# Substitutions in a minibinder against an antibiotic biosynthesis monooxygenase

The starting design was a helical minibinder of 94 residues, modelled against a patch made mostly of strands and loops on an antibiotic biosynthesis monooxygenase from Pseudomonadota. All structures and binding outcomes described here came from computation, and none was measured.

Target sequence: MIFAEMDYPESYSDFHNELKMHLSGYFQRLESGLQGDSWFWIHEQEGKVAIDTFTSMKHQVKAPSSGPHVQKVIQVLQARYKVKVYAEPLPEGHEAHQA

Starting binder sequence: NNISKKLGKELKKELAEALVVGFGGNPTKDQKKMIKKNADSLVENLANGKKDVAVQLVENIIIRVKEYIPLTKEQLKEFDALAEKLLKKVKKVQ

Predicted starting complex, target first:
């Protein structure tokens, strides 16, 4: 599920290191990489939260389900960045309707 | 370099085919851009001798498709076949 999308003027490649530094100040169990897309995996007790550009040119907040760990990630992002929060989470990679 | 160009084009095509299926068969404009970005990065890492990075790229794609994208059983079977074939080819690159 996609819960939010970041809005920044840079390319995700140029934004990657700034975002990494910000997240590293708040989350102890953070994995990240820049190998085609920019991705961050935040490991919380409730589960993994992903922040990546796998399906979009701008970072999106993704998790299997909503919860306090997802809201915490969104709040940490909103502390510094413009974030569009979806009223209802979107499925990642919307299935094509093939008739 | 000539061998790398032929293999590079084939690998880009195979990754694109796998990700079209992995994104549900009709990727959005942004998804098509990200398919190209991942395909270019795969070949760039292989051309620079970074085989372990290229393998990790493909493995992380497989994890994220399976974890985040609600595929049907038929779509998942097709994705698995394409992704396994691609991963084997990447691992065989010298």
């Amino acid at each position: 599920m996609i819960f939010a999308e970041m809005d920044y003027p840079e390319s995700y490649s140029d934004f990657h290191n700034e975002l990494k530094m910000h997240l590293s100040g708040y989350f102890q169990r953070l994995e990240s990489g820049l190998q085609g897309d920019s991705w961050f995996w935040i490991h919380e007790q409730e589960g993994k939260v992903a922040i990546d550009t796998f399906t979009s040119m701008k970072h999106q907040v993704k998790a299997p389900s909503s919860g306090p760990h997802v809201q915490k990630v969104i709040q940490v992002l909103q502390a510094r960045y413009k974030v569009k929060v979806y009223a209802e989470p979107l499925p990642e990679g919307h299935e094509a309707h093939q008739a | 370099n000539n061998i790398s160009k032929k293999l590079g084009k084939e690998l880009k095509k195979e990754l694109a085919e796998a990700l079209v299926v992995g994104f549900g068969g009709n990727p959005t404009k942004d998804q098509k851009k990200m398919i190209k970005k991942n395909a270019d990065s795969l070949v760039e890492n292989l051309a620079n001798g970074k085989k372990d990075v290229a393998v990790q790229l493909v493995e992380n794609i497989i994890i994220r498709v399976k974890e985040y994208i609600p595929l049907t059983k038929e779509q998942l079977k097709e994705f698995d076949a394409l992704a396994e074939k691609l991963l084997k080819k990447v691992k065989k690159v010298q």

The binder gathered around the target's Phe54, touching it with Leu19 and Phe23 from helix 1, Met34 from helix 2, and Ile61, Arg64 and Val65 from helix 3. Salt bridges joined binder Arg64 to target Asp37 and Asp52, and binder Glu67 to target Lys48. Each candidate was made by substitution in the running best, initially this design.

1. Changing Ser41 to Arg in helix 2 lowered computed binding. The serine had only grazed target Gln35 and Gly36, whereas arginine hydrogen-bonded to the Gln35 backbone and rested on Gly36. These added contacts did not explain the decline.

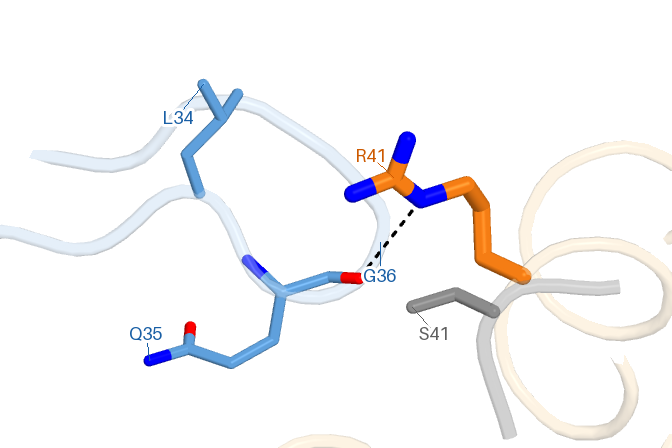
Ser41 to Arg beside target Gln35 and Gly36, with the old side chain gray, the new one orange and target residues blue. In every panel, a dashed line is a polar contact in that particular model; some don't hold up in repeat predictions, and the text doesn't count them.

2. Ile61 to Phe with Arg64 to Lys, both in helix 3, was predicted to be deleterious. Both positions still touched target Phe54, and lysine kept the salt bridge to target Asp37, but it lost Asp52 and traded Trp41 for Trp39. Arginine's broad charged group may span the aspartates better, although the bulkier Phe61 could also have been responsible.

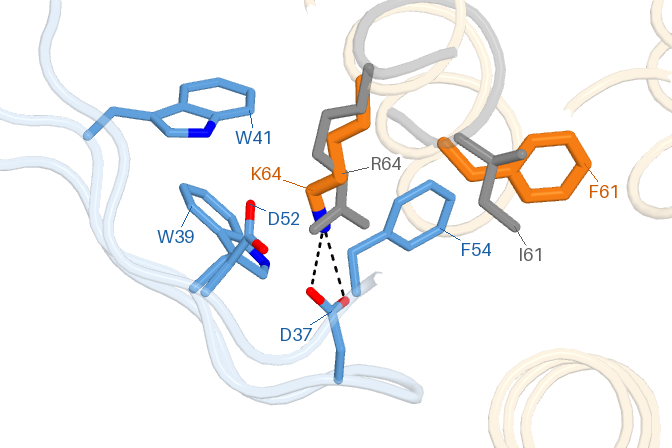
Ile61 to Phe and Arg64 to Lys, with target Asp37, Trp39, Trp41, Asp52 and Phe54.

3. With Met34 to Tyr in helix 2, predicted affinity decreased sharply. Methionine had nestled among target Tyr12, Asp37, Phe54, Ser56 and Met57, and the candidate could not be placed reliably on the target. A rigid ring probably fitted poorly where a flexible chain had lain.

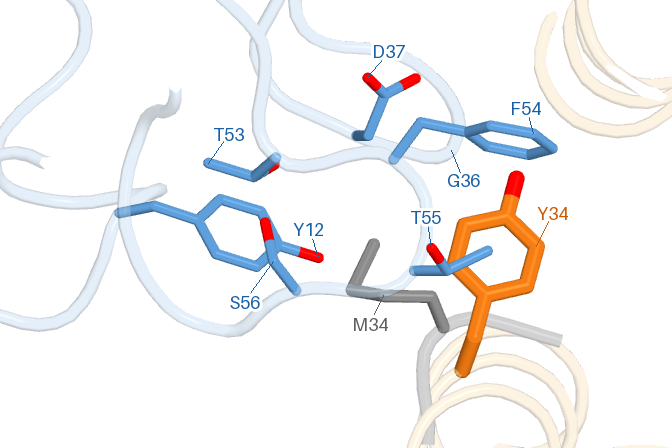
Met34 to Tyr among target Tyr12, Asp37, Phe54 and Ser56.

4. Lys37 to His and Ser41 to Val, both in helix 2, sent computed binding far down. The original residues had only brushed the target around Gly36, yet the candidate had no dependable binding position. Such light contacts offered little explanation for so large a loss.

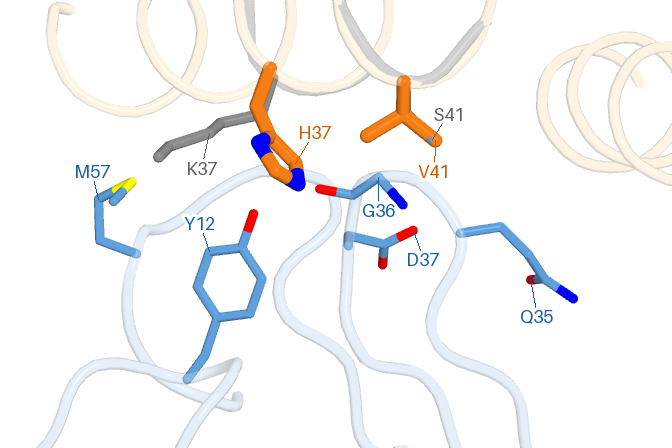
Lys37 to His and Ser41 to Val, laid onto the earlier design's pose, near target Tyr12, Gln35, Gly36 and Met57.

5. Arg64 to Met in helix 3, with Ile69 to Arg in the following loop, was predicted to be strongly deleterious. How this candidate sat was uncertain. Methionine could not supply the salt bridges to target Asp37 and Asp52, a plausible cause, but the substitution beside target Glu92 at binder position 69 may have contributed.

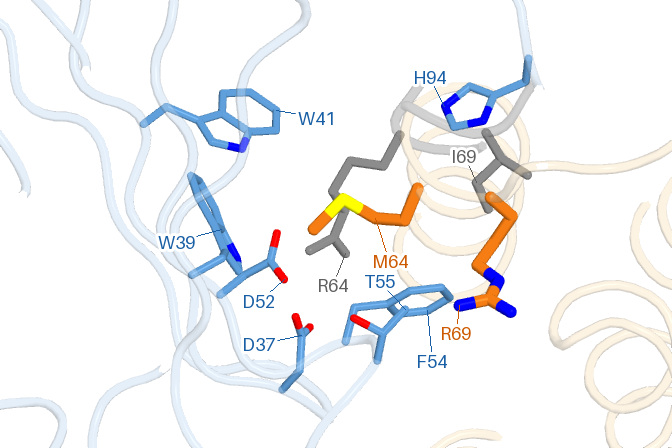
Arg64 to Met and Ile69 to Arg, with target Asp37, Asp52, Phe54 and Thr55.

6. Asn26 to Ile in a loop and Asp30 to Ser in helix 2 left predicted affinity about the same. Isoleucine just reached target His94 and Ala96, and serine, like the aspartate, skimmed target Thr55 and Ser56. Both positions seemed peripheral, and the starting design remained the running best.

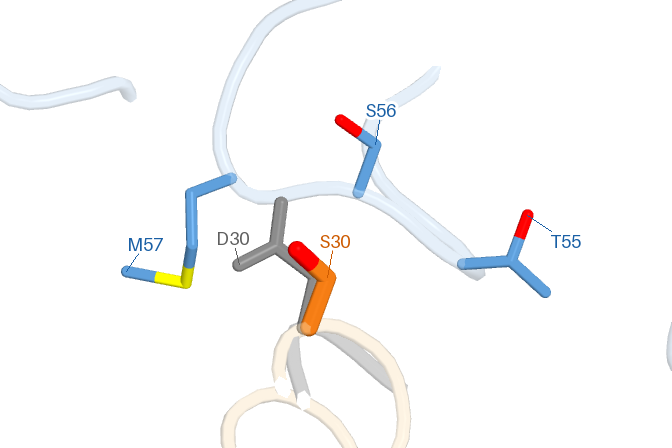
Asp30 to Ser near target Thr55, Ser56 and Met57.

7. Computed binding went down steeply with Phe23 to Leu in helix 1 and Asn38 to Asp in helix 2. No trustworthy arrangement of the complex emerged. The pair removed an aromatic ring from target Phe54 and Thr55 and introduced a negative charge near target Asp37, and either could have been costly.

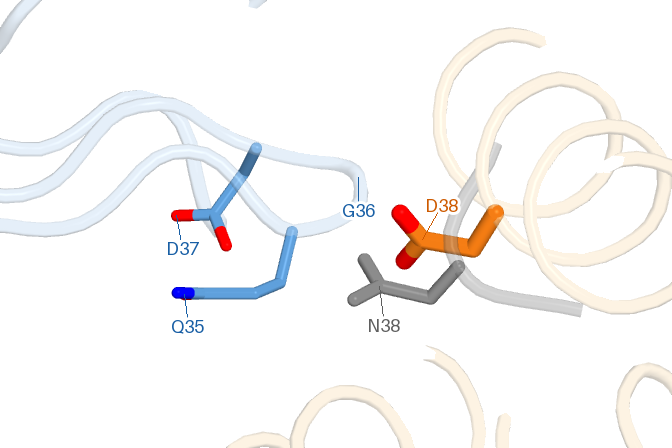
Asn38 to Asp beside target Gln35, Gly36 and Asp37.

8. Phe23 to Val, paired with Ile61 to Leu, greatly decreased predicted affinity. Both original side chains had leaned on target Phe54, and the candidate's placement was unresolved. Since both replacements were hydrophobic, size and shape probably mattered around that ring as well as oiliness.

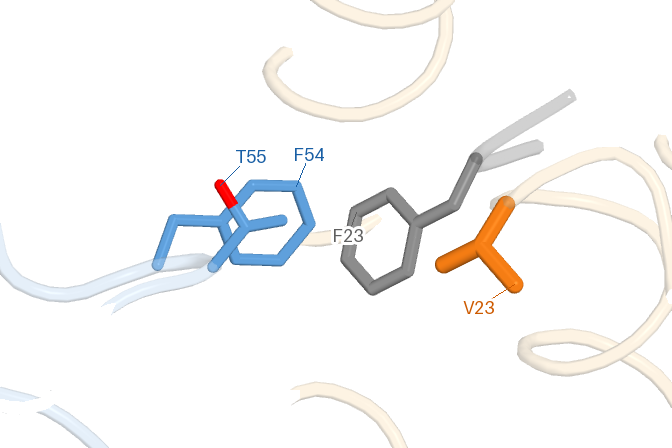
Phe23 to Val beside target Phe54 and Thr55.

9. Asn38 to His, alone in helix 2, increased predicted affinity. Asparagine had rested on target Gly36; histidine lay against target Asp37 and Phe54 and hydrogen-bonded to the Phe54 backbone. A ring able both to pack and to bond apparently outweighed the contacts lost between binder Leu19 and target Phe54 and between binder Tyr68 and target Glu92. This candidate became the running best.

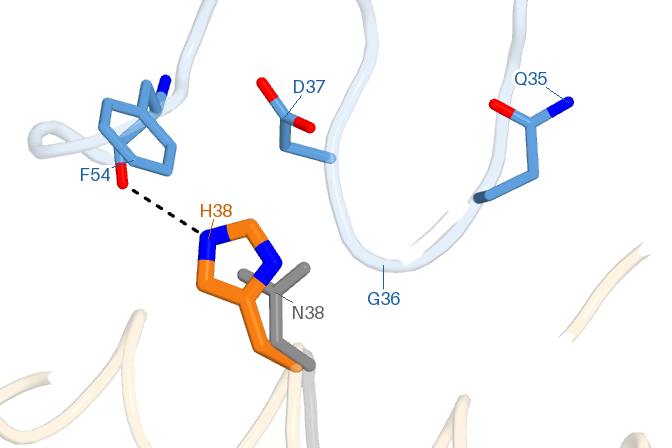
Asn38 to His with target Gly36, Asp37 and Phe54.

10. Gln31 to Glu in helix 2 and Leu57 to Gln in helix 3 were together predicted to be beneficial. The positions still touched target Thr55 and Gln35, respectively, so the contacts left the gain unexplained. Glutamine may have suited its polar neighbour better than leucine, but neither substitution was tested alone. Both joined His38 in the running best.

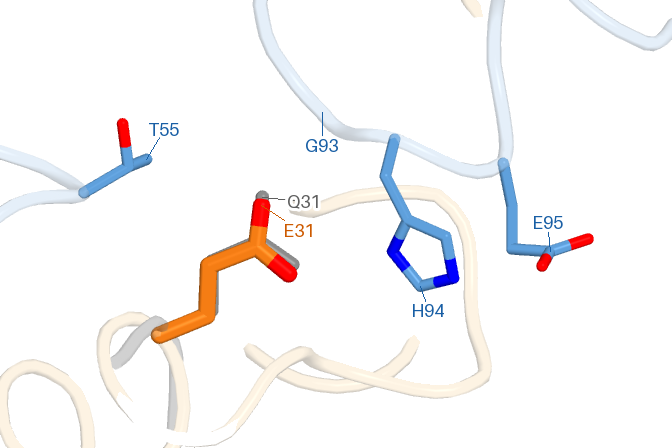
Gln31 to Glu near target Thr55, Gly93 and His94.

11. The loop substitution Gly24 to Ile, combined with Glu31 to Tyr, brought computed binding down. Isoleucine grazed the target around His94, and tyrosine took up His94 in place of Thr55. Binder Lys37 gained hydrogen bonds to the target backbone, but binder Met34 came away from target Tyr12, Asp37 and Phe54, possibly a poor exchange.

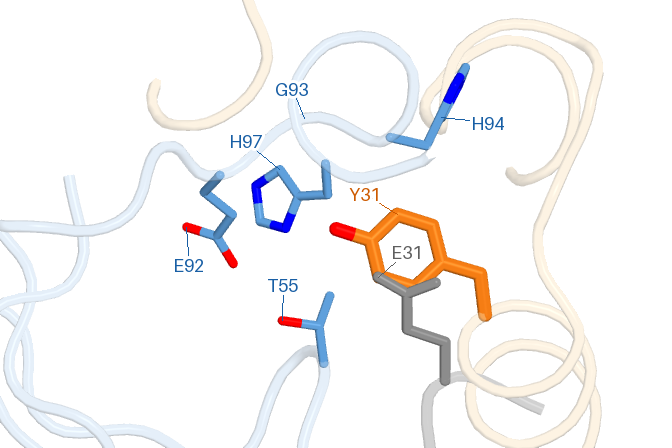
Glu31 to Tyr with target Thr55, Glu92 and His94.

12. Phe23 to Ser on its own was predicted to be deleterious. Serine gave up the packing on target Phe54 and Thr55 and only brushed Gly93 and His94. Binder Tyr68 gained a hydrogen bond to target Asp52 and a contact with Phe54, but these apparently could not make up for the missing ring.

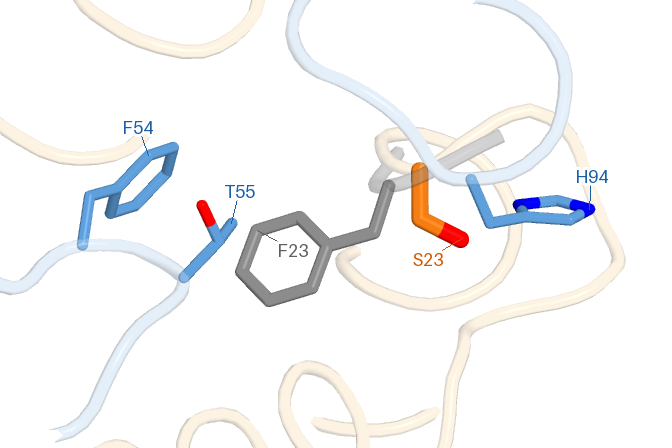
Phe23 to Ser near target Phe54, Thr55 and His94.

13. Predicted affinity decreased markedly with Gly25 to Lys in a loop and Met34 to Glu. Lysine found no lasting partner. Glutamate hydrogen-bonded to target Tyr12 but lost Asp37 and Ser56, and binder His38 lost its backbone hydrogen bond. Burying a charge near target Asp37 was a likely penalty; together with candidate 3, this suggested a site suited to a flexible, nonpolar chain.

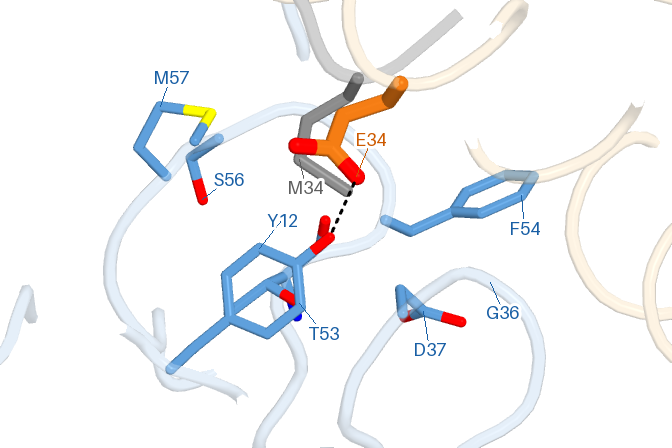
Met34 to Glu among target Tyr12, Asp37, Phe54 and Met57.

14. Phe23 to Tyr with His38 to Asp drove computed binding far down. Tyrosine hydrogen-bonded to the backbone of target Phe54 but no longer touched Thr55. Aspartate lost the histidine's contacts and sat close to the like-charged target Asp37, while binder Arg64 lost its bridge to target Asp52. Repulsion would fit candidate 7 too, although binder Phe23 changed in both cases.

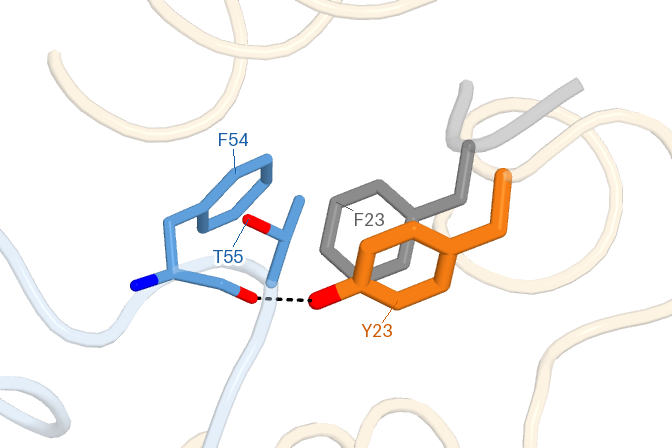
Phe23 to Tyr beside target Phe54 and Thr55.

15. Asn1 to Ser at the amino terminus and Ile69 to Phe after helix 3 sent computed binding up. Binder position 1 made no stable contact either way. Phenylalanine kept target Glu92 and also reached Thr55, while binder Asn60 settled against target Trp39 and Trp41, and binder Ile63 against Trp41. The larger ring seemed the likelier cause, though it was not isolated. Both substitutions entered the running best.

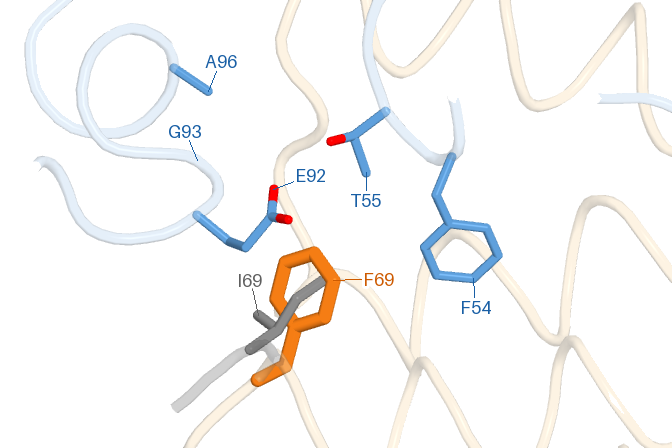
Ile69 to Phe with target Phe54, Thr55 and Glu92.

16. Glu67 to Gln in helix 3, together with Phe69 to Ser, decreased predicted affinity. The salt bridge to target Lys48 became a hydrogen bond, serine lost hold of target Thr55 and Glu92, and binder Asn60 and Ile63 left the target's tryptophans. The missing charge, the missing ring or both could have accounted for it.

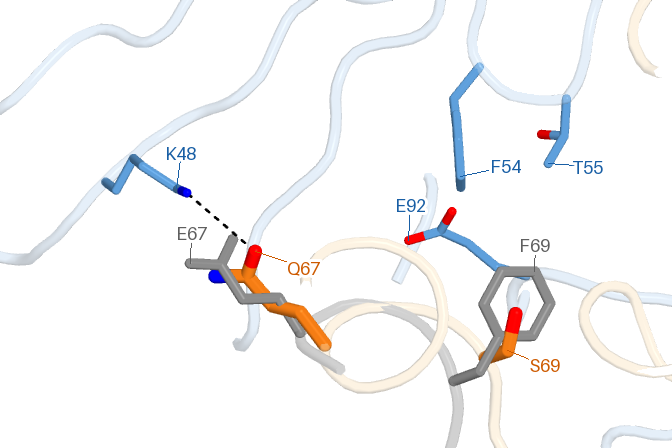
Glu67 to Gln and Phe69 to Ser, with target Lys48, Thr55 and Glu92.

17. Glu31 to Leu in helix 2 and Val53 to His in helix 3 were predicted to be neutral as a pair. Leucine kept target Thr55, added Gly93 and removed a like charge near Glu92, while histidine rested on target Gln35. Binder Met34 lost target Tyr12 and Asp37, so gains and losses may have cancelled. The running best stayed unchanged.

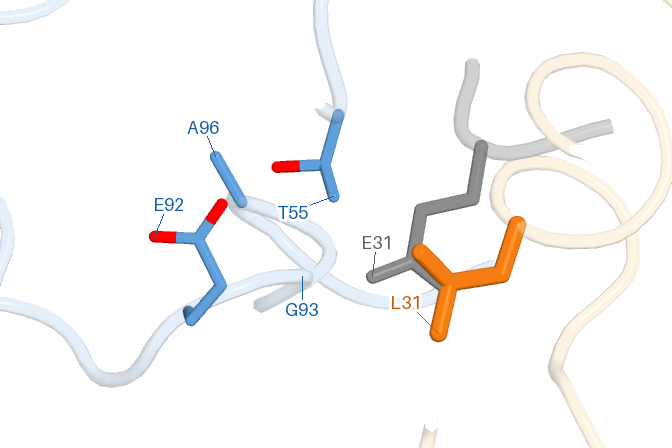
Glu31 to Leu near target Thr55, Glu92 and Gly93.

18. Computed binding went down with Lys33 to Phe in helix 2 and Gln57 to Arg in helix 3. They kept their respective target partners, Met57 and Gln35. The cost may have been indirect, since binder Met34, Asn60 and Ile63 parted from target Met57, Trp39 and Trp41, respectively.

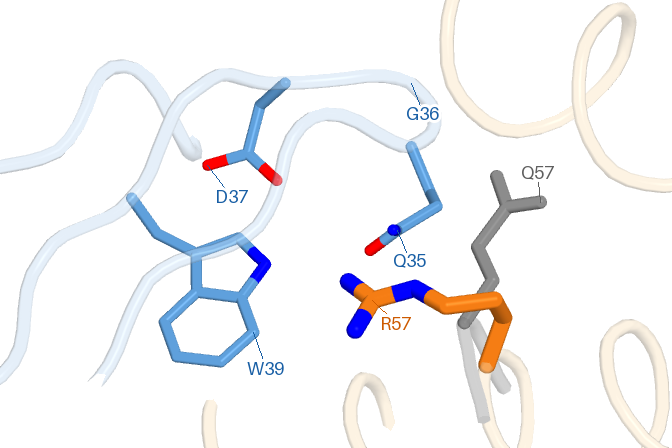
Gln57 to Arg beside target Gln35, Asp37 and Trp39.

The overall best was candidate 15, which carried Asn1 to Ser, Gln31 to Glu, Asn38 to His, Leu57 to Gln and Ile69 to Phe. Its predicted binding was far better than that of the starting design, and its interface was modelled with confidence.

Final binder sequence: SNISKKLGKELKKELAEALVVGFGGNPTKDEKKMIKKHADSLVENLANGKKDVAVQQVENIIIRVKEYFPLTKEQLKEFDALAEKLLKKVKKVQ

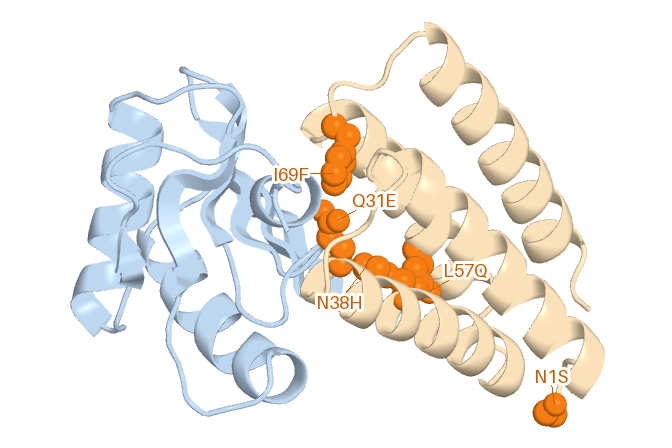
The whole final complex, with the target pale blue, the binder pale orange and the side chains that differ from the start as orange spheres.

The predictions favored a binder that enclosed target Phe54 and met the polar groups around it. The clearest evidence came from single substitutions in the binder, which supported phenylalanine at 23 for packing, flexible methionine at 34, and histidine at 38 for reaching the target backbone. Paired substitutions suggested, less firmly, isoleucine at binder position 61, arginine at 64 for target Asp37 and Asp52, glutamate at 67 for target Lys48, and an aromatic ring at 69 against target Thr55 and Glu92. Binder Glu31 and Gln57 were favored together, though leucine at 31 was tolerated in one pairing.

The predictions argued against shrinking binder positions 23 or 69, putting a bulky ring or a charge at 34, placing an acid at 38 next to target Asp37, and enlarging binder Ser41. They also gave little reason to chase a new hydrogen bond at the expense of existing packing around target Phe54.